Side-chain requirements for a nanobody against TnsA

A surface that mixes exposed hydrocarbon with charged groups asks a binder to cover the former without stripping the latter of water or hydrogen-bond partners. The site studied here, on the TnsA endonuclease subunit of a heteromeric transposase from Gammaproteobacteria, posed this problem, with nonpolar side chains lying among lysines, aspartates and histidines. All structures and binding outcomes below came from computation rather than experiment.

The target sequence was: MNFLKKFRRSHVGAVDQQLLLDTLQKLGQSTINQLPAHIFKDKTNVLKGIHQVWALVAKRMIACDLYCPLTAETVIWVNQNDAFVRNI

The starting nanobody was: EVQLQASGGGFVQPGGSLRLSCAASGSLSSYRYVGWFRQAPGKEREFVSAINLEDPALSYYADSVKGRFTISRDNSKNTVYLQMNSLRAEDTATYYCAPILVGWSDKGYDYWGQGTQVTVSS

Predicted structure:
Amino acid sequence: MNFLKKFRRSHVGAVDQQLLLDTLQKLGQSTINQLPAHIFKDKTNVLKGIHQVWALVAKRMIACDLYCPLTAETVIWVNQNDAFVRNI
Amino acid sequence: EVQLQASGGGFVQPGGSLRLSCAASGSLSSYRYVGWFRQAPGKEREFVSAINLEDPALSYYADSVKGRFTISRDNSKNTVYLQMNSLRAEDTATYYCAPILVGWSDKGYDYWGQGTQVTVSS
């Protein structure tokens, strides 16, 4: 089964989405585990943030190389196809 | 554990201004962002603005308040402010401040504490 399939229907709040996407855009690129740490600080919230980043990958708002293993170190960037990024 | 108390609300005419304060009693060291949120009767609580506690230049605004509201922080007093200009009737709500955590919209009343009422009416 596709690892990303379980994240497609996950809810990402509009604020979380805005902060994650804007931060990633400013960085240029990051990783699955590093991006949420820019927004959330304590371990529990960073782990919840990782789930949200995978949800944004599944929703195609965040891009990664699907030919590489999908792990916490997976490199990510904002999806370059702006037609699929929505304002909040 | 930190407690955040919003204050500074009141009654104001359209086009007027108010400044809200969010005072922390305790350490904010476990958080990166503090946000302002609001809720009108019968409506969902909505995001207003957020500020990064380590870099105050990193700030965010809901589209409905951009250009009218400014979030800022007083580092020496552990206080966050929301300057609200060009107020409109639609800004009438109870305003809350809280740390930004995943799933904030699902948090119960204990998380939000008491808010401060802003009423914009002629």
């Amino acid at each position: 089964m596709n690892f990303l399939k379980k994240f497609r229907r996950s809810h990402v709040g509009a604020v979380d989405q805005q902060l994650l996407l804007d931060t990633l855009q400013k960085l240029g690129q990051s990783t699955i585990n590093q991006l949420p740490a820019h927004i959330f600080k304590d371990k529990t919230n960073v782990l919840k943030g990782i789930h949200q980043v995978w949800a944004l990958v599944a929703k195609r708002m965040i891009a990664c190389d699907l030919y590489c293993p999908l792990t916490a170190e997976t490199v990510i960037w904002v999806n370059q196809n702006d037609a699929f990024v929505r304002n909040i | 554990e930190v407690q955040l108390q919003a204050s500074g609300g009141g009654f104001v005419q359209p086009g007027g201004s108010l400044r809200l304060s969010c005072a922390a009693s305790g350490s904010l060291s476990s958080y990166r962002y503090v946000g302002w949120f609001r809720q009108a009767p019968g409506k969902e609580r909505e995001f207003v603005s957020a500020i990064n506690l380590e870099d105050p230049a990193l700030s965010y605004y809901a589209d409905s308040v951009k250009g009218r509201f400014t979030i800022s922080r007083d580092n020496s007093k552990n206080t966050v402010y929301l300057q609200m200009n060009s107020l409109r009737a639609e800004d009438t709500a109870t305003y809350y401040c809280a740390p930004i955590l995943v799933g904030w919209s699902d948090k119960g009343y204990d998380y939000w504490g008491q808010g401060t009422q802003v009423t914009v009416s002629s």

Residues were numbered sequentially along each chain, without an antibody numbering scheme. Every replacement was made in the nanobody, and each variant was compared with the baseline, the best design up to that point.

The replacement S29->H altered a CDR1 serine whose backbone hydrogen-bonded to target K41. Predicted affinity was essentially unchanged, and serine was retained. Histidine made the same bond, probably because a main-chain contact depends little on the side chain.

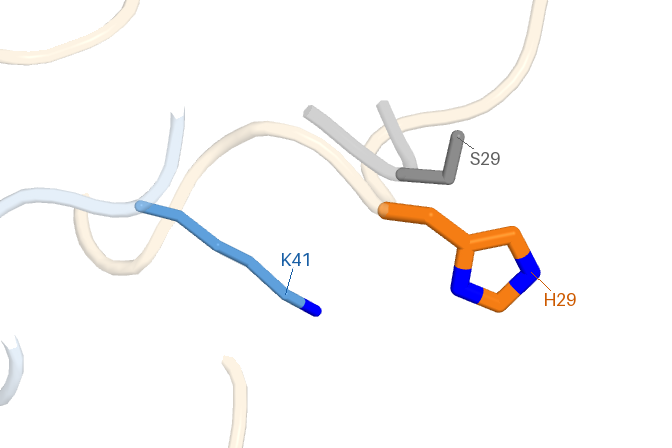
S29->H beside target K41, with the old side chain in gray, the new one in orange and target residues in blue. These views use one predicted model apiece and draw its polar contacts as dashes; the discussion ignores those that don't recur across predictions.

The next variant combined Y33->G in CDR1 with L101->D, G103->D and W104->V in CDR3. Y33 had rested on target L19 and I39, L101 on target N45 and W104 on target V15, while G103 grazed target D16. Computed binding went down sharply, and the set was discarded. No reliable binding arrangement emerged. Lost nonpolar surface and added negative charge near target D16 were plausible causes, but they could not be separated.

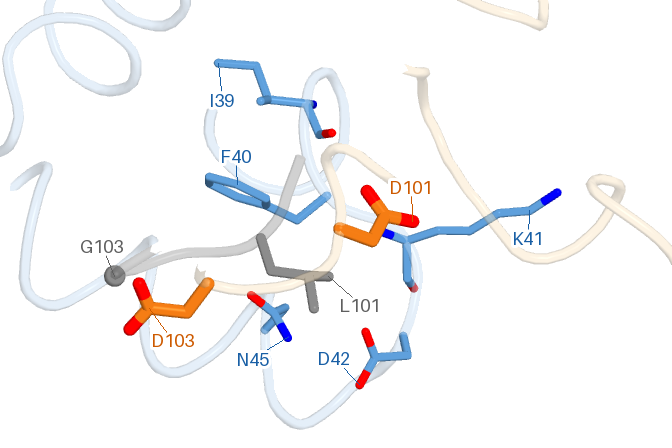
L101->D and G103->D overlaid on the baseline pose, with target I39, F40, K41, D42 and N45.

W104->I exchanged the CDR3 tryptophan lying against target V15 for a smaller, branched residue. It was predicted to strengthen binding and became the baseline. Isoleucine kept the contact, while in the framework F37 reached target V15, F47 reached target Q18, and Y60 hydrogen-bonded to target T23. Some contacts lapsed, including that of Y33 with target L19. Removing the bulky indole may have let the framework settle closer.

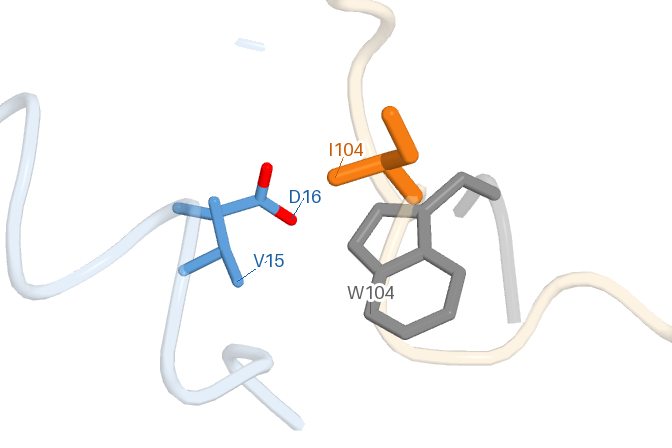
W104->I with target V15 and D16.

S30->Q, Y31->L, S59->Q and I100->A were introduced together. In CDR1, S30 and Y31 had only brushed target K41, whereas the backbone of S59 in CDR2 bonded to target K26, and I100 in CDR3 lay against target L19. The predicted effect was strongly negative, so the baseline stood. The complex could not be modelled with confidence. Shortening I100 may have uncovered target L19, although no variant tested this alone.

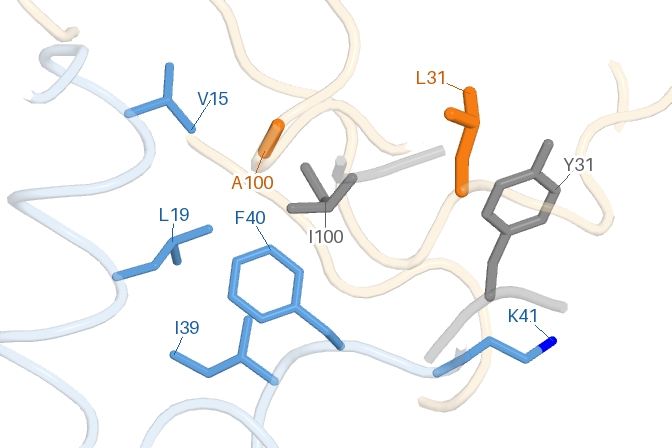
I100->A and Y31->L with target V15, L19, I39, F40 and K41.

L58->K placed a charge at a CDR2 position that had no consistent target contact in this baseline. Predicted affinity decreased greatly, and leucine stayed. No dependable pose was found, and the baseline contacts did not explain the loss. L58 had touched target K26 in the starting design, so repulsion between lysines was one possibility.

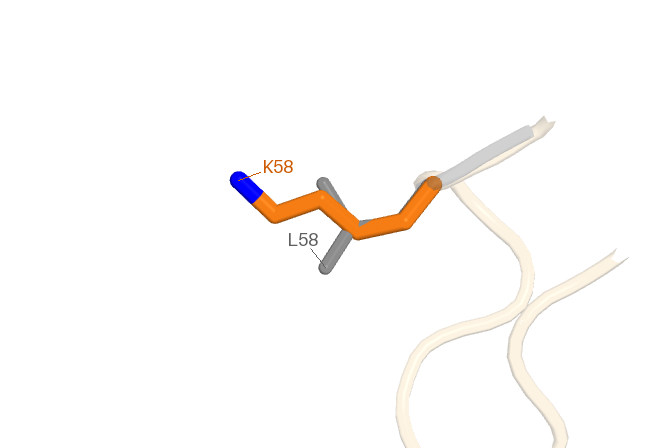
L58->K overlaid on the baseline pose, with no target residue near enough to draw.

D106->P replaced the CDR3 aspartate that hydrogen-bonded to target H11. The change was computed to be highly unfavorable and was dropped. The nanobody could no longer be placed reliably. Proline has no polar side chain and restricts the backbone, and either property might have disturbed the loop.

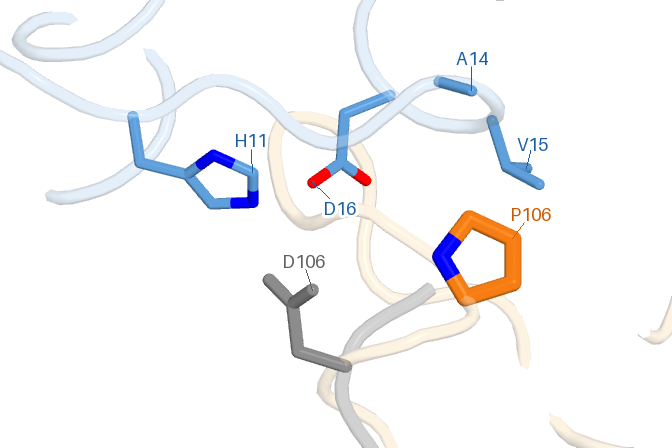
D106->P overlaid on the baseline pose, with target H11, A14, V15 and D16.

Another variant carried S29->F, S59->D, L101->S and D106->E. The backbones of S29 and S59 had bonded to target K41 and K26, respectively, while L101 leaned on target N45 and D106 bonded to target H11. Computed binding went up, and all four were carried forward. Both backbone bonds survived, E106 still reached target H11, and S101 hydrogen-bonded to target N45, which lost its bond to the V102 backbone. An acid near target K26 may have helped, but no single replacement could be credited.

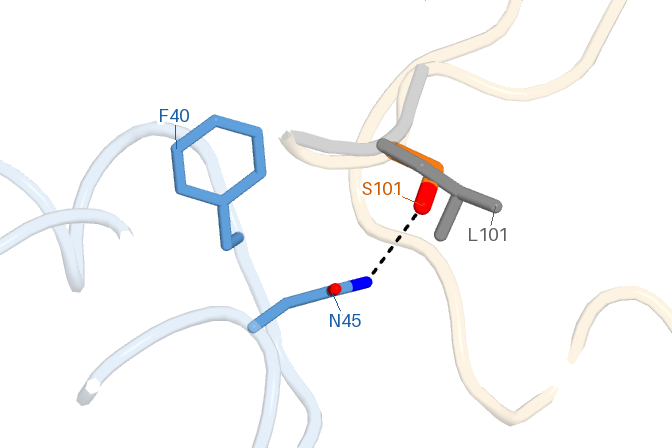
L101->S with target F40 and N45.

R32->Y changed a CDR1 arginine that lay along target H38 through K41 and hydrogen-bonded to the backbone of target A37 and F40. It was predicted to weaken binding and was not kept. Tyrosine still covered target I39 through K41 but lost H38 and the hydrogen bonds. A rigid ring probably could not match the reach of arginine toward backbone carbonyls.

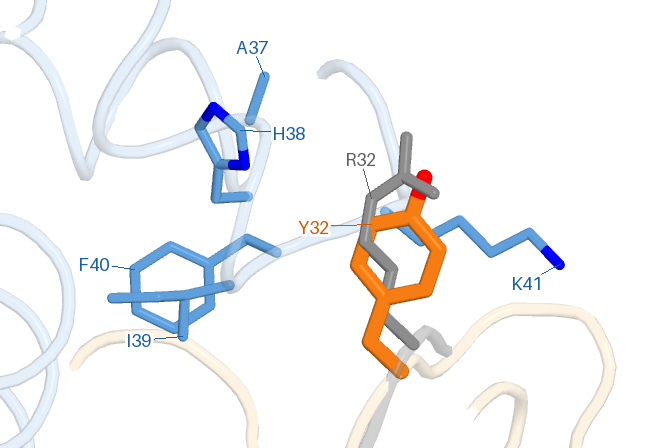
R32->Y with target residues A37 through K41.

I104->P substituted proline for the CDR3 isoleucine that contacted target V15. Predicted affinity decreased steeply, and isoleucine remained. No convincing complex was obtained. Since both tryptophan and isoleucine had been accommodated here, the likely difficulty was the constrained backbone or short reach of proline.

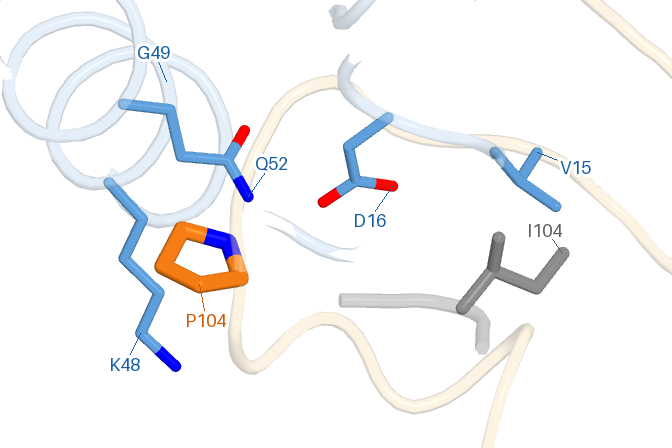
I104->P overlaid on the baseline pose, with target V15, D16, K48, G49 and Q52.

R32->F, D59->S, V102->G and E106->S together altered all three CDRs. R32 had engaged target A37 through K41, D59 and E106 had bonded to target K26 and H11, respectively, and V102 had nestled among target F40, N45, K48 and Q52. The combination was computed to be very unfavorable and was rejected. F32 preserved the packing without the hydrogen bonds, S59 and G102 made only glancing contact, and S106 had no stable partner. S101 also lost its bond to target N45, and I104 left target V15, suggesting a general loosening of CDR3.

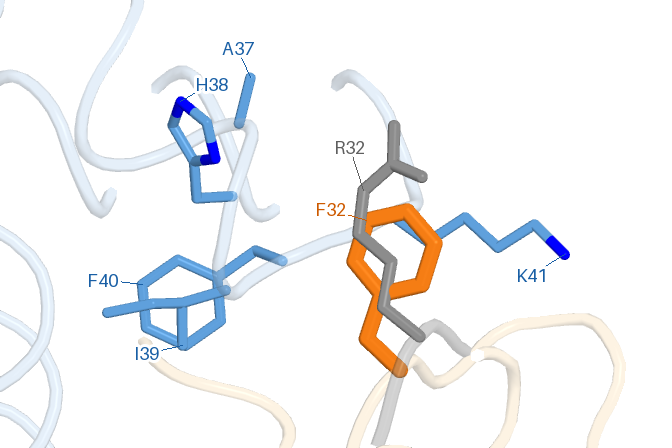
R32->F with target residues A37 through K41.

V102->Y enlarged the CDR3 residue seated among target F40, N45, K48 and Q52. Computed binding went down markedly, so valine was kept. Tyrosine touched the same residues, and I104 and S105 gained hydrogen bonds to target D16 and A14, respectively. However, F47 lost target V15, and Y60 lost its packing against target L19 and its bond to T23. The larger ring appeared to shift the nanobody, adding loop contacts at the expense of the framework.

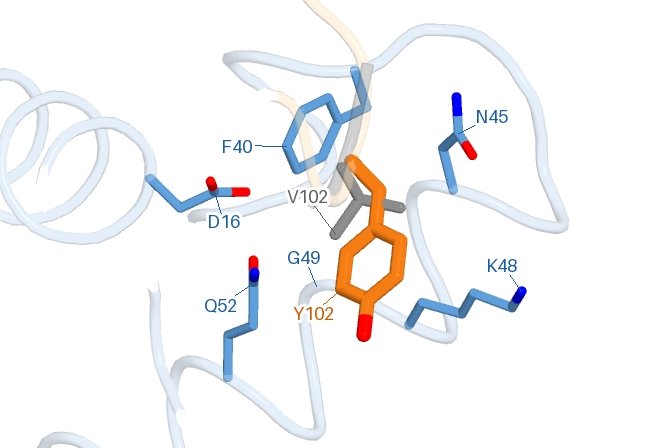
V102->Y with target D16, F40, N45, K48, G49 and Q52.

G103->K added a long cationic side chain where the CDR3 backbone hydrogen-bonded to target D16. The predicted effect was large and negative, leaving the baseline unchanged. Lysine formed no salt bridge or other lasting contact. Although V102 regained its backbone bond to target N45, the links from S101, I104 and E106 to target N45, V15 and H11 disappeared. The loop probably depended on the small size or conformational freedom of glycine.

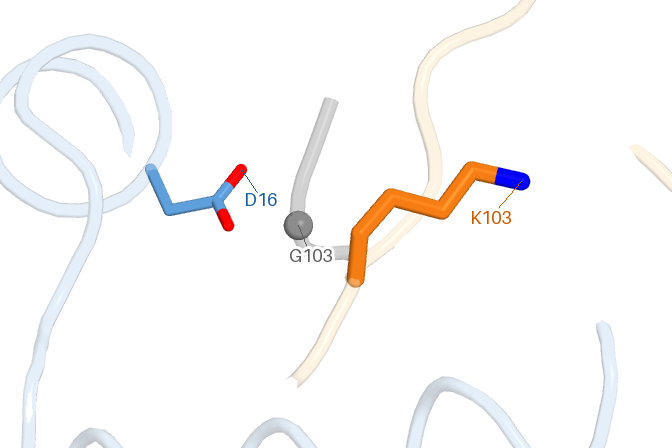
G103->K with target D16.

Y33->F removed the hydroxyl from the CDR1 tyrosine resting on target I39. Predicted affinity decreased, and the variant was set aside. Phenylalanine still touched target I39, but S101 lost its hydrogen bond to target N45. The local contacts offered no clear explanation.

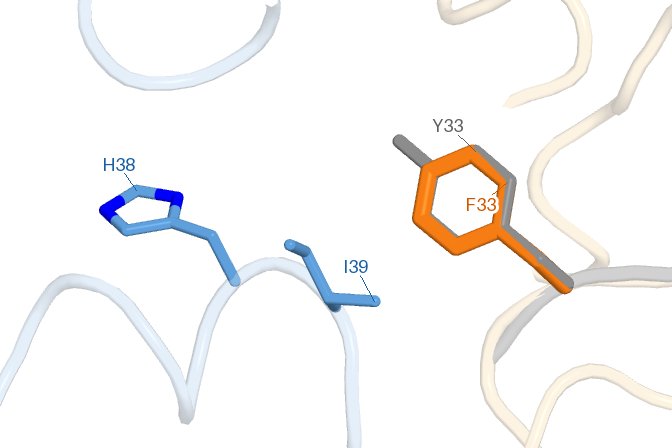
Y33->F with target H38 and I39.

R32->E reversed the charge of the arginine that bonded to the backbone of target A37 and F40. This was predicted to weaken binding severely, and arginine was retained. The variant had no well-defined position on the target. Glutamate cannot donate hydrogen bonds to carbonyls, which likely outweighed any attraction to target K41.

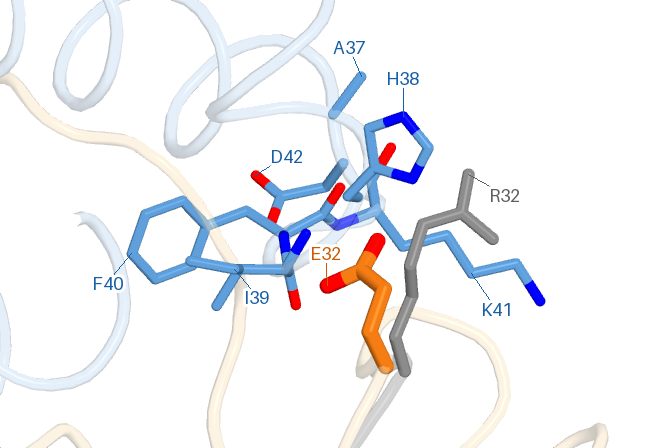
R32->E overlaid on the baseline pose, with target residues A37 through D42.

Y33->V put a short, branched side chain in place of the ring lying on target I39. Predicted affinity increased, making this the new baseline. Valine maintained that contact, while in CDR2, N52 hydrogen-bonded to the backbone of target H38, L58 met target K26, and D59 formed a salt bridge with the same lysine. Lost in exchange were the bonds from R32 to target F40 and from S101 to target N45, along with the contact of Y60 with target K26. The smaller residue may have let CDR2 approach, which the nearly tyrosine-sized phenylalanine would not have allowed.

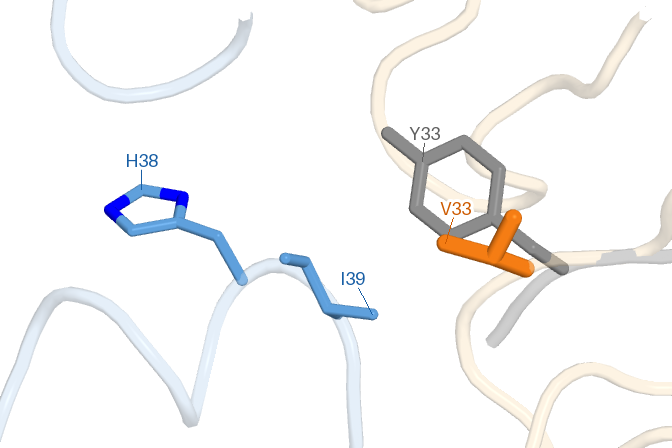
Y33->V with target H38 and I39.

S101->L restored the original CDR3 leucine where serine now only skimmed target D16, F40 and N45. The predicted effect was about neutral, and serine stayed. Leucine lay against target N45 again, but this contact apparently added little.

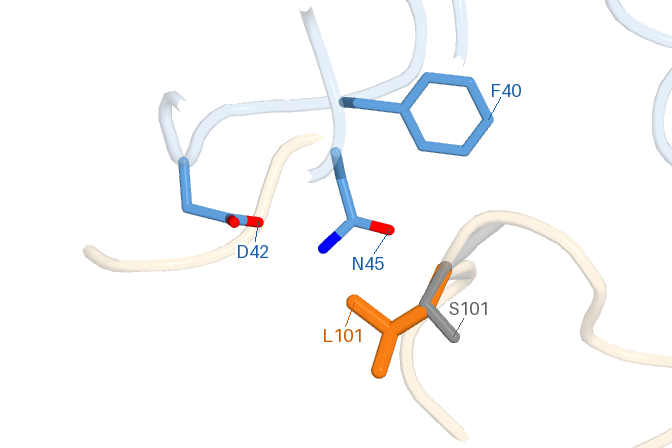
S101->L with target F40, D42 and N45.

G103->K was also tested in the baseline containing V33, where the glycine backbone still bonded to target D16. Computed binding went down, less steeply than before, and glycine was kept. Lysine again found no steady partner, and I104 and E106 separated from target V15 and H11. The recurrence supported the inference that this loop needed glycine.

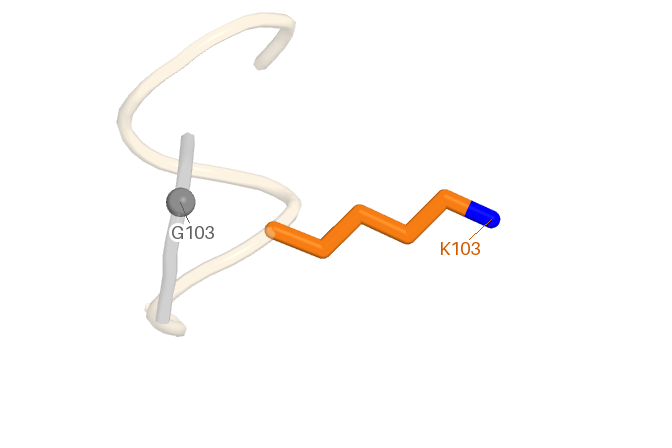
G103->K with the baseline overlaid on the variant's pose and no target residue near enough to draw.

R32->Q, N52->T, D59->Y and I104->N were made together. R32 and N52 had bonded to the backbone of target A37 and H38, respectively, D59 had paired with target K26, and I104 had covered target V15. The set was computed to be strongly unfavorable and was not adopted. No trustworthy pose resulted. Losing a salt bridge, shortening hydrogen-bond donors and making a nonpolar contact polar could each have contributed.

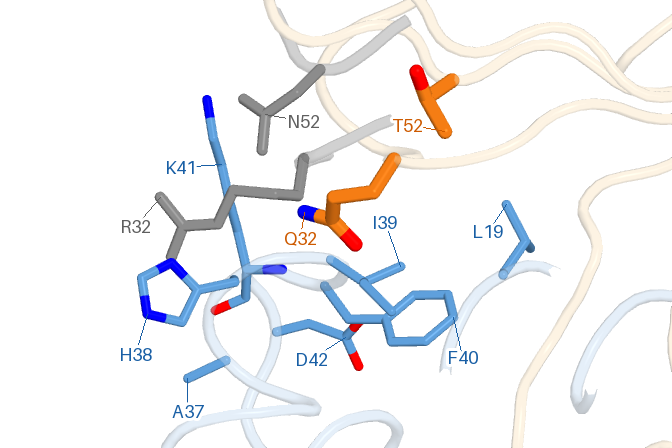
R32->Q and N52->T with target L19 and A37 through D42.

The best design overall therefore carried S29->F, Y33->V, S59->D, L101->S, W104->I and D106->E. Its predicted binding was much stronger than that of the starting nanobody, and its interface was modelled with confidence.

Its sequence was: EVQLQASGGGFVQPGGSLRLSCAASGSLFSYRVVGWFRQAPGKEREFVSAINLEDPALDYYADSVKGRFTISRDNSKNTVYLQMNSLRAEDTATYYCAPISVGISEKGYDYWGQGTQVTVSS

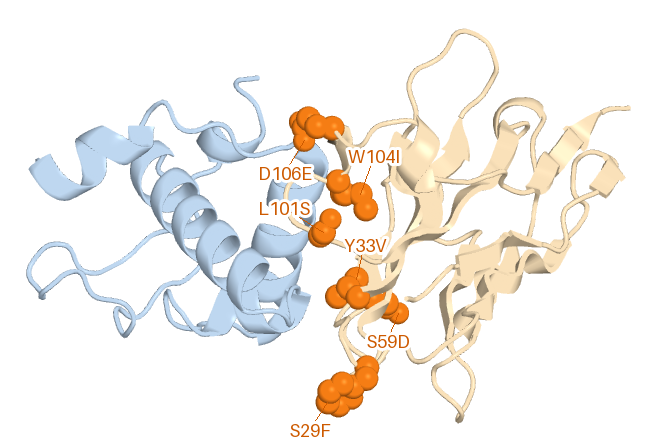
The whole final complex, with the target in pale blue, the nanobody in pale orange and side chains that differ from the start as orange spheres.

Taken together, the predictions favored covering the nonpolar parts of this target with compact aliphatic loop residues: V33 on target I39, I100 on target L19, V102 beside target F40 and I104 on target V15. The framework aromatics F37, F47 and Y60 completed the cover over target V15 through T23. Around these contacts, the favored design had hydrogen-bond donors, R32 and N52, directed at the target backbone, an acid at nanobody position 59 facing target K26, and another at 106 facing target H11. G103 allowed the loop backbone to reach target D16, whereas nanobody positions 29 and 101 appeared tolerant of different side chains.

Within the nanobody, the predictions favored avoiding aromatic rings at 33, 102 and 104, proline at 104 and 106, lysine at 58 and 103, and tyrosine or glutamate in place of R32. Placing an opposite charge near a charged target residue was not enough to raise predicted affinity when it removed a residue that secured a backbone hydrogen bond.